Side-chain edits to a nanobody against holo-[acyl-carrier-protein] synthase

The surface that the nanobody covered on holo-[acyl-carrier-protein] synthase from Bacillota had two adjoining parts. One was largely helical and mixed hydrophobic side chains with arginines, and the other was a strand that ran into an acidic loop. Every structure and binding outcome described here was a computed prediction, with no experimental measurement behind it.

Target sequence: MRGIGVDIVDLDRLDIDNLHFVERILTVEEYQIFRMIHTQQRKLEFLGGRFAGKEAYLKAHHTGLGGIDFHDIQILNDETGCPYLNDKKAHISISHEKKYAIAFVVLEE

Starting nanobody sequence: QLQLVESGGGLVQAGGSMRLSCAASRNVYFMVVGWHRQAPGKQRELVAKILGSGTKYADSVKGRFTISRDNTKNTVYLQMNSLKVEDTAVYYCAAYDYSEGKTYWGQGTQVTVSS

Residues were numbered sequentially along each chain, without an antibody numbering scheme. The helical part of the site included target I33, M36, R42 and F46, with H38 in an intervening loop, while the strand and acidic loop ran from L76 to G81. Each candidate carried a single edit to the best design so far and was compared with that design.

The first candidate changed Y to F at position 98, in CDR3, and its predicted affinity for the target was reduced. Binder Y98 had rested against target I33, F46 and N77, with its backbone hydrogen-bonded to R42 and its hydroxyl to the backbone of N77. Phenylalanine lacks only that hydroxyl, yet the nanobody was modelled in a different pose, with F98 against target Y57, I68, D72, N86 and D87. The hydroxyl may therefore have helped to specify where the ring sat. The starting design was kept.

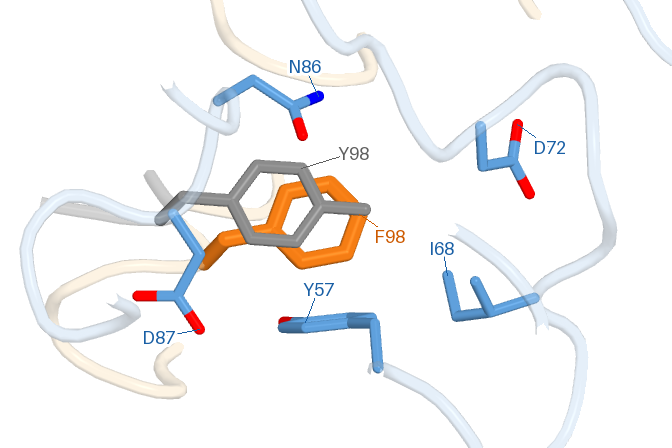
Y (gray) to F (orange) at position 98, with the old binder laid onto the new pose and target Y57, I68, D72, N86 and D87 in blue. In every panel, a dashed line is a polar contact in that particular model; the description keeps to bonds found in a majority of the models.

With Y to R installed at position 96, also in CDR3, the nanobody was predicted to be a far inferior binder. The tyrosine had lain along target N77, E79 and G81 and shared a backbone-to-backbone hydrogen bond with E79. The candidate could not be placed reliably on the target, perhaps because a flexible, charged side chain was a poor substitute for a flat ring, even beside an acidic loop.

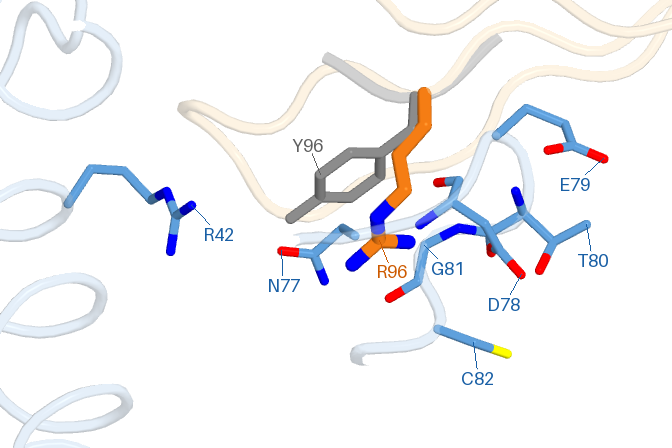
Y to R at position 96, laid onto the earlier design's pose, with target R42 and N77 through C82.

When Y was changed to R at position 98, computed binding went down sharply. No dependable pose emerged, so the arginine had no contacts to compare with those of the tyrosine. A likely explanation was that the edit removed the ring and brought a charge up against the nonpolar side chains of target I33 and F46.

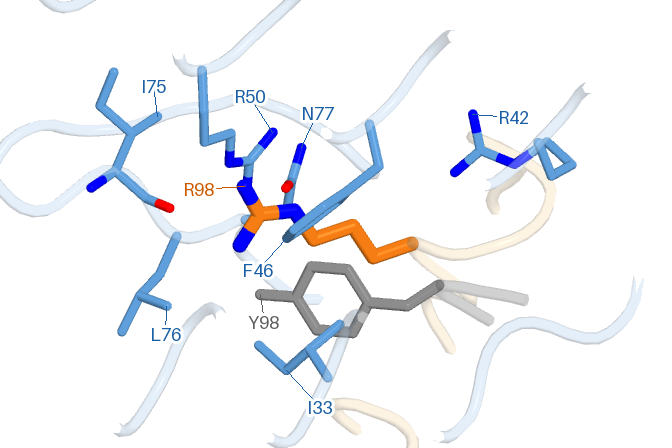
Y to R at position 98, overlaid on the earlier pose, with target I33, R42, F46, R50 and N77.

Changing A to H at position 94, at the base of CDR3, greatly weakened predicted binding. The alanine had touched target E79, as had binder V32, H36, K49 and Y96, and with histidine the position of the nanobody became uncertain. In such close quarters there was probably room for a methyl group but not for an imidazole ring.

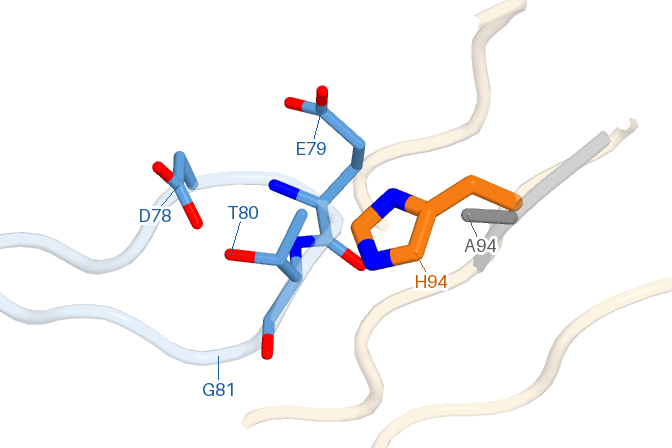
A to H at position 94, overlaid on the earlier pose, with target D78, E79, T80 and G81.

With T to S applied at position 103, in CDR3, binding was predicted to be enhanced. The threonine had leaned on target T80 and hydrogen-bonded to its backbone. Serine kept both interactions and added a hydrogen bond to the backbone of target G81, which suggested that losing the methyl group let the hydroxyl settle more favorably against the loop. This candidate became the best design so far, and S103 was carried forward.

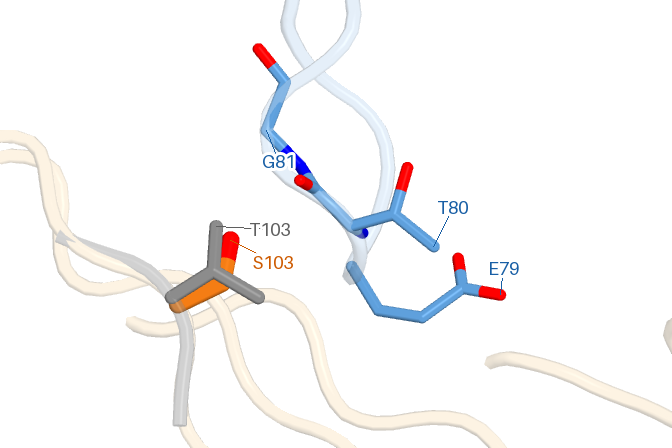
T to S at position 103, with target E79, T80 and G81.

On the S103 background, the computed verdict on Y to F at position 98 was that binding had greatly worsened. This time the nanobody found no convincing placement at all. The added bond at position 103 evidently did not compensate for removing the hydroxyl that had linked binder Y98 to the backbone of target N77.

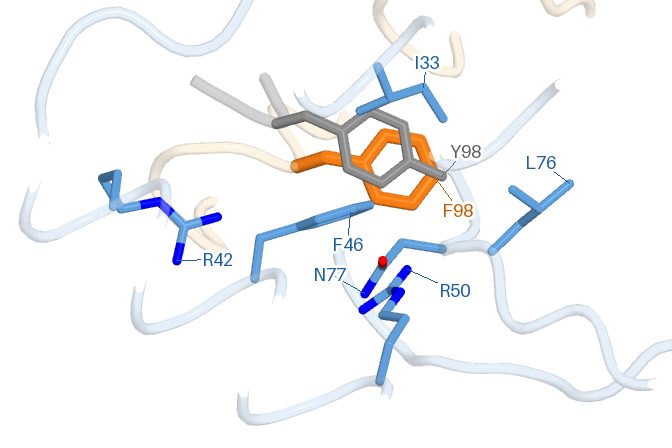
Y to F at position 98, overlaid on the earlier pose, with target I33, R42, F46 and N77.

Predicted affinity after changing Y to I at position 98 was much reduced. Isoleucine might in principle have suited target I33 and F46, but the modelled complex was too uncertain to interpret. A short, branched side chain probably could not cover the same surface as the ring, and it had no hydroxyl to offer target N77.

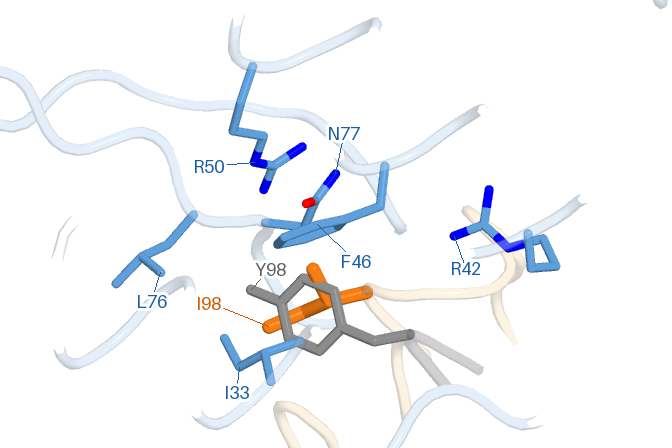
Y to I at position 98, overlaid on the earlier pose, with target I33, R42, F46 and N77.

Once Y was replaced by Q at position 96, the candidate was expected to be a far poorer binder. The contacts of the ring with target N77, E79 and G81 gave way to an unresolved interface. Since neutral glutamine fared badly, as arginine had, loss of the tyrosine's broad aromatic surface was a more plausible common cause than charge.

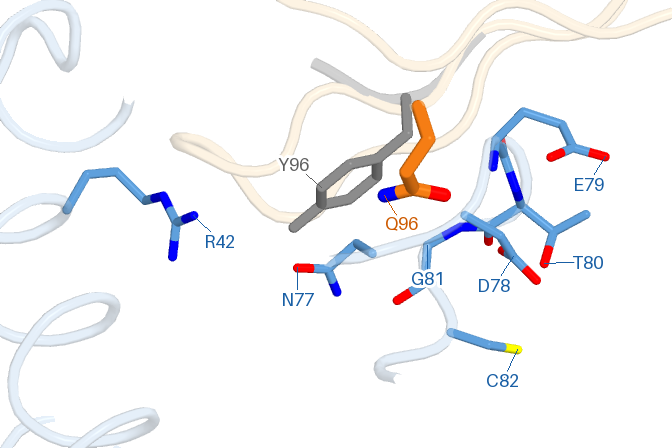
Y to Q at position 96, overlaid on the earlier pose, with target R42 and N77 through C82.

Modelled binding fell steeply with S to K at position 99, in CDR3. The serine had hydrogen-bonded to the backbone of target H38, whereas the lysine candidate gave no trustworthy contacts. Lysine can also donate hydrogen bonds, but its amine lies at the end of a long chain and was probably ill placed for so near a partner.

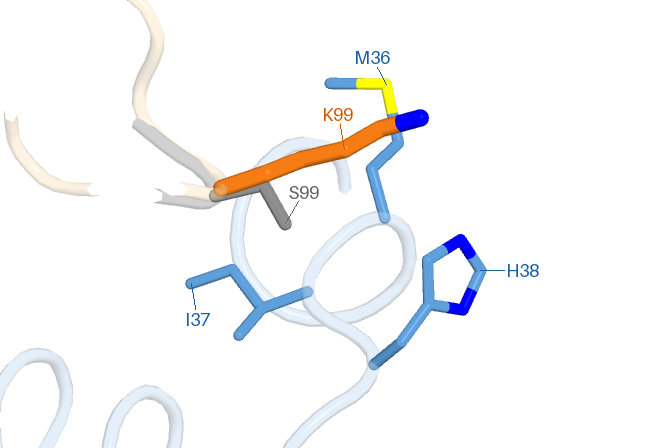
S to K at position 99, with target M36, I37 and H38.

The edit of Y to V at position 98 severely weakened predicted binding and left the placement of the nanobody in doubt. Valine is smaller still than isoleucine, and it presumably could not span the space between target I33, F46 and N77 as the tyrosine had.

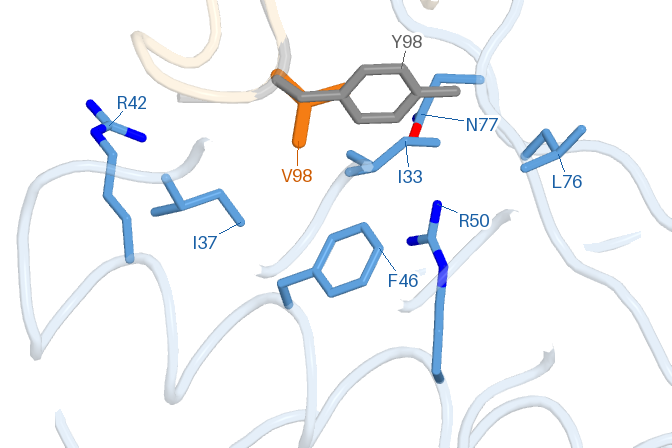
Y to V at position 98, with target I33, I37, R42, F46 and N77.

With Y to W applied at position 98, binding was expected to be greatly reduced. Tryptophan retained both an aromatic surface and a hydrogen-bond donor, yet no reliable complex resulted. Its ring system is wider and its donor sits elsewhere, so it probably could not fit against target I33 and F46 while also reaching the backbone of N77.

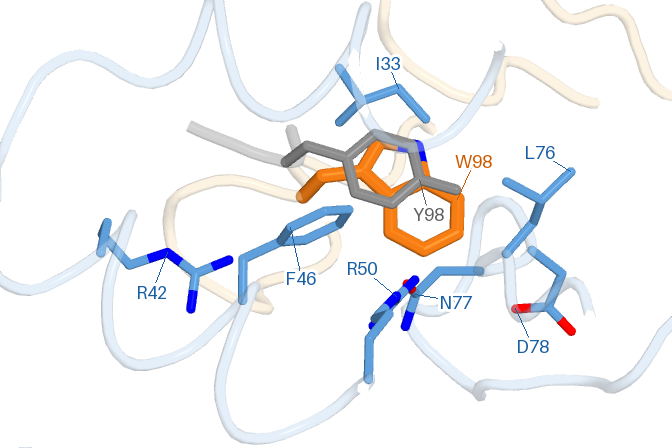
Y to W at position 98, overlaid on the earlier pose, with target I33, R42, F46, N77 and D78.

For Y to L at position 98, the predicted verdict was much worse binding, again without a well-defined pose. Leucine branches farther from the backbone than isoleucine or valine, so their particular shape was unlikely to have been the whole difficulty. All three lacked the ring that had met target I33 and F46 and the hydroxyl that had bonded to N77.

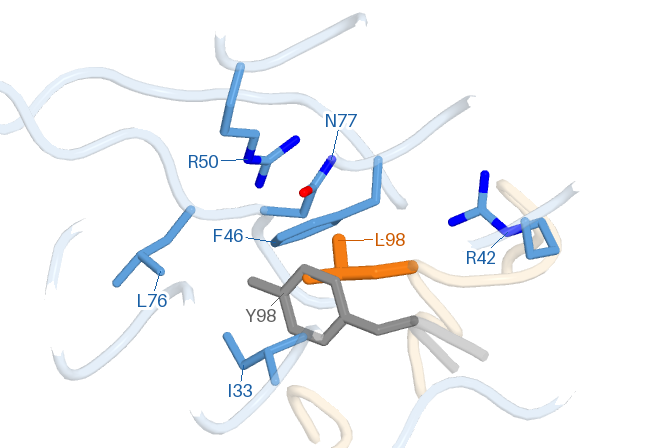
Y to L at position 98, overlaid on the earlier pose, with target I33, R42, F46 and N77.

Computed affinity after changing S to R at position 103 was sharply reduced. The serine had sat close enough to bond to the backbone of target T80 and G81, and no credible arrangement was found for the arginine. Together with the preference for serine over threonine, this suggested a confined position suited to a small hydroxyl-bearing residue.

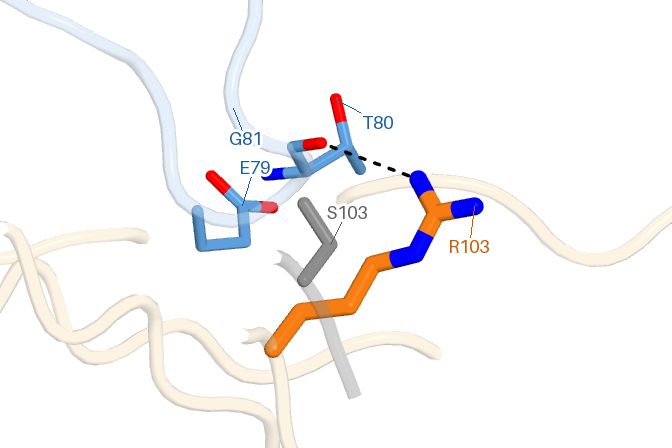
S to R at position 103, with target E79, T80 and G81.

With S to L installed at position 99, the nanobody was predicted to be a much inferior binder. The leucine side chain could not reproduce the hydrogen bond to the backbone of target H38, and its own contacts remained undetermined. A charged and a nonpolar replacement had now both fared poorly, which pointed to the small size of serine, its hydroxyl, or both.

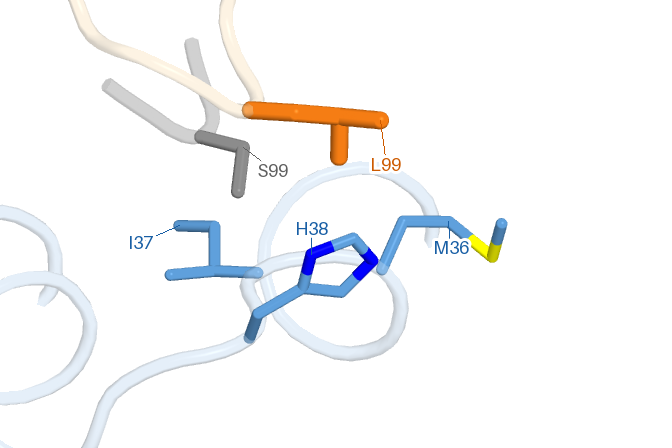
S to L at position 99, with target M36, I37 and H38.

When V was changed to T at position 32, in CDR1, predicted binding went up substantially. The valine had lain against target D78 and E79. Threonine preserved those contacts, touched target N77 as well and formed a hydrogen bond to its backbone. Elsewhere, binder L51 came into contact with target L76, and binder S103 gained a hydrogen bond to the backbone of target E79. Threonine has nearly the shape of valine, with a hydroxyl in place of a methyl group, so it plausibly matched these polar surroundings without disturbing the fit. The candidate, carrying T32 and S103, became the best design so far.

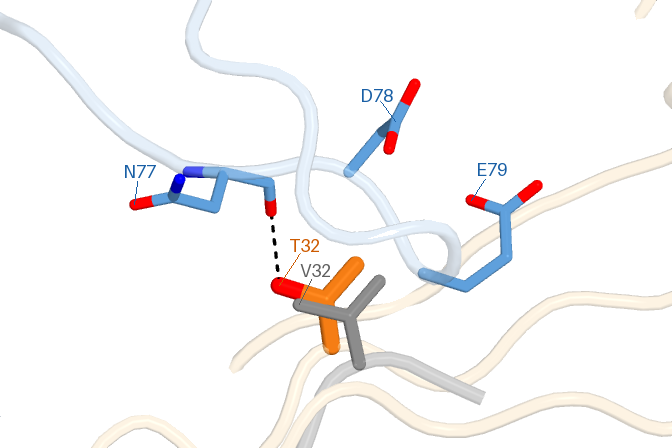
V to T at position 32, with target N77, D78 and E79.

Changing K to N at position 49, in CDR2, strengthened modelled binding. The lysine had touched target E79 in the starting design, but in the best design so far it lay against target Y84. Asparagine instead made a hydrogen bond to E79, while binder T32 lost its close packing with target N77 but kept the hydrogen bond to its backbone. A short, neutral amide thus appeared better positioned to engage the glutamate than a long, flexible side chain of complementary charge. N49 was carried forward with T32 and S103.

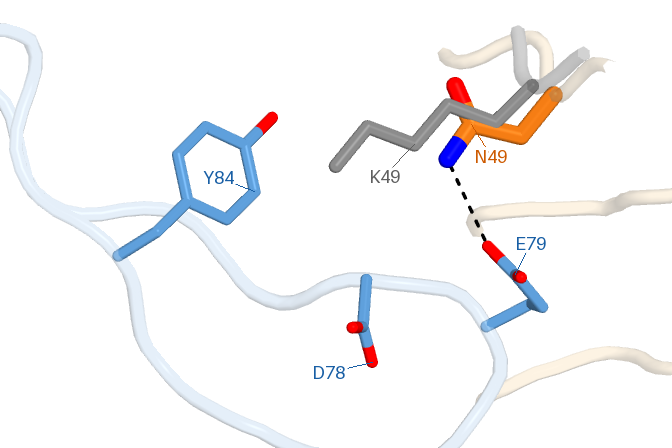
K to N at position 49, with target D78, E79 and Y84.

With Y to F at position 98 applied to this design, binding was predicted to be reduced. Here the phenylalanine stayed against target I33, F46 and N77, and its backbone still bonded to R42. Only the hydrogen bond from the hydroxyl to the N77 backbone disappeared from its contacts, making this the clearest indication that the bond itself contributed. T32 and N49 may together have helped to hold the pose, which this edit had previously upset. Y98 was retained.

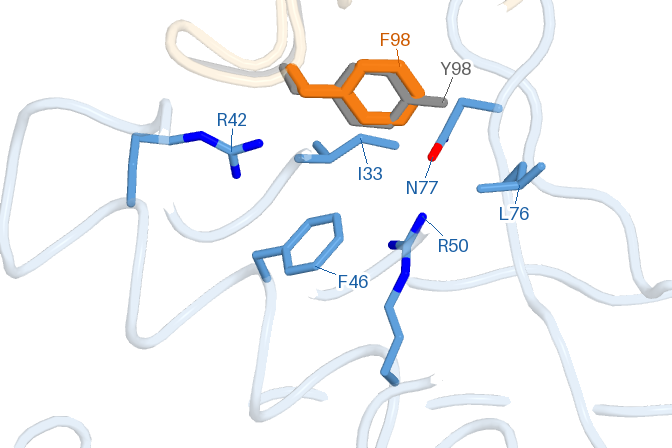
Y to F at position 98, with target I33, R42, F46, R50, L76 and N77.

The computed verdict on G to W at position 101, in CDR3, was that binding had worsened. The glycine had only grazed target R42, whereas tryptophan lay against target R42, E45, F46 and H96 and hydrogen-bonded to E45. These added contacts did not explain the outcome. One possibility was that CDR3 depended on the backbone freedom of glycine, and the edit was not kept.

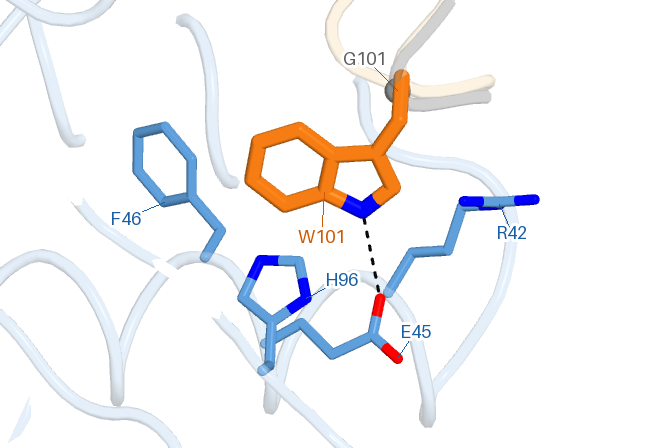
G to W at position 101, with target R42, E45, F46 and H96.

The best design overall combined V to T at position 32, K to N at position 49 and T to S at position 103. It ranked far above the starting design in predicted binding, and its interface was modelled with confidence.

Final nanobody sequence: QLQLVESGGGLVQAGGSMRLSCAASRNVYFMTVGWHRQAPGKQRELVANILGSGTKYADSVKGRFTISRDNTKNTVYLQMNSLKVEDTAVYYCAAYDYSEGKSYWGQGTQVTVSS

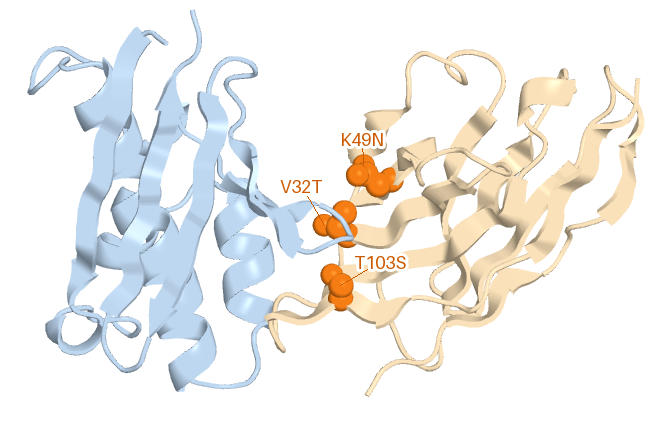
The whole final complex, with the target in pale blue, the binder in pale orange and the side chains that differ from the start as orange spheres.

Taken together, the predictions favored a binder that met the target's strand and acidic loop with compact polar side chains. Binder T32 bonded to the backbone of target N77, binder S103 to the backbone of target E79, T80 and G81, and binder H36 and N49 to the side chain of E79. Binder S99 similarly engaged the backbone of target H38. Around these bonds, binder F30, L51 and W105 covered target M36, L76 and T80 respectively, although these positions, like H36, were never varied.

The predictions also favored keeping both interface tyrosines of CDR3. Position 96 called for a ring lying along the acidic loop, and position 98 for a ring against target I33 and F46 together with a hydroxyl reaching the N77 backbone, a combination that no tested replacement matched. The edits they disfavored were those that replaced either tyrosine or put a bulky side chain in place of binder A94, S99, G101 or S103, even where that side chain offered a complementary charge or additional contacts.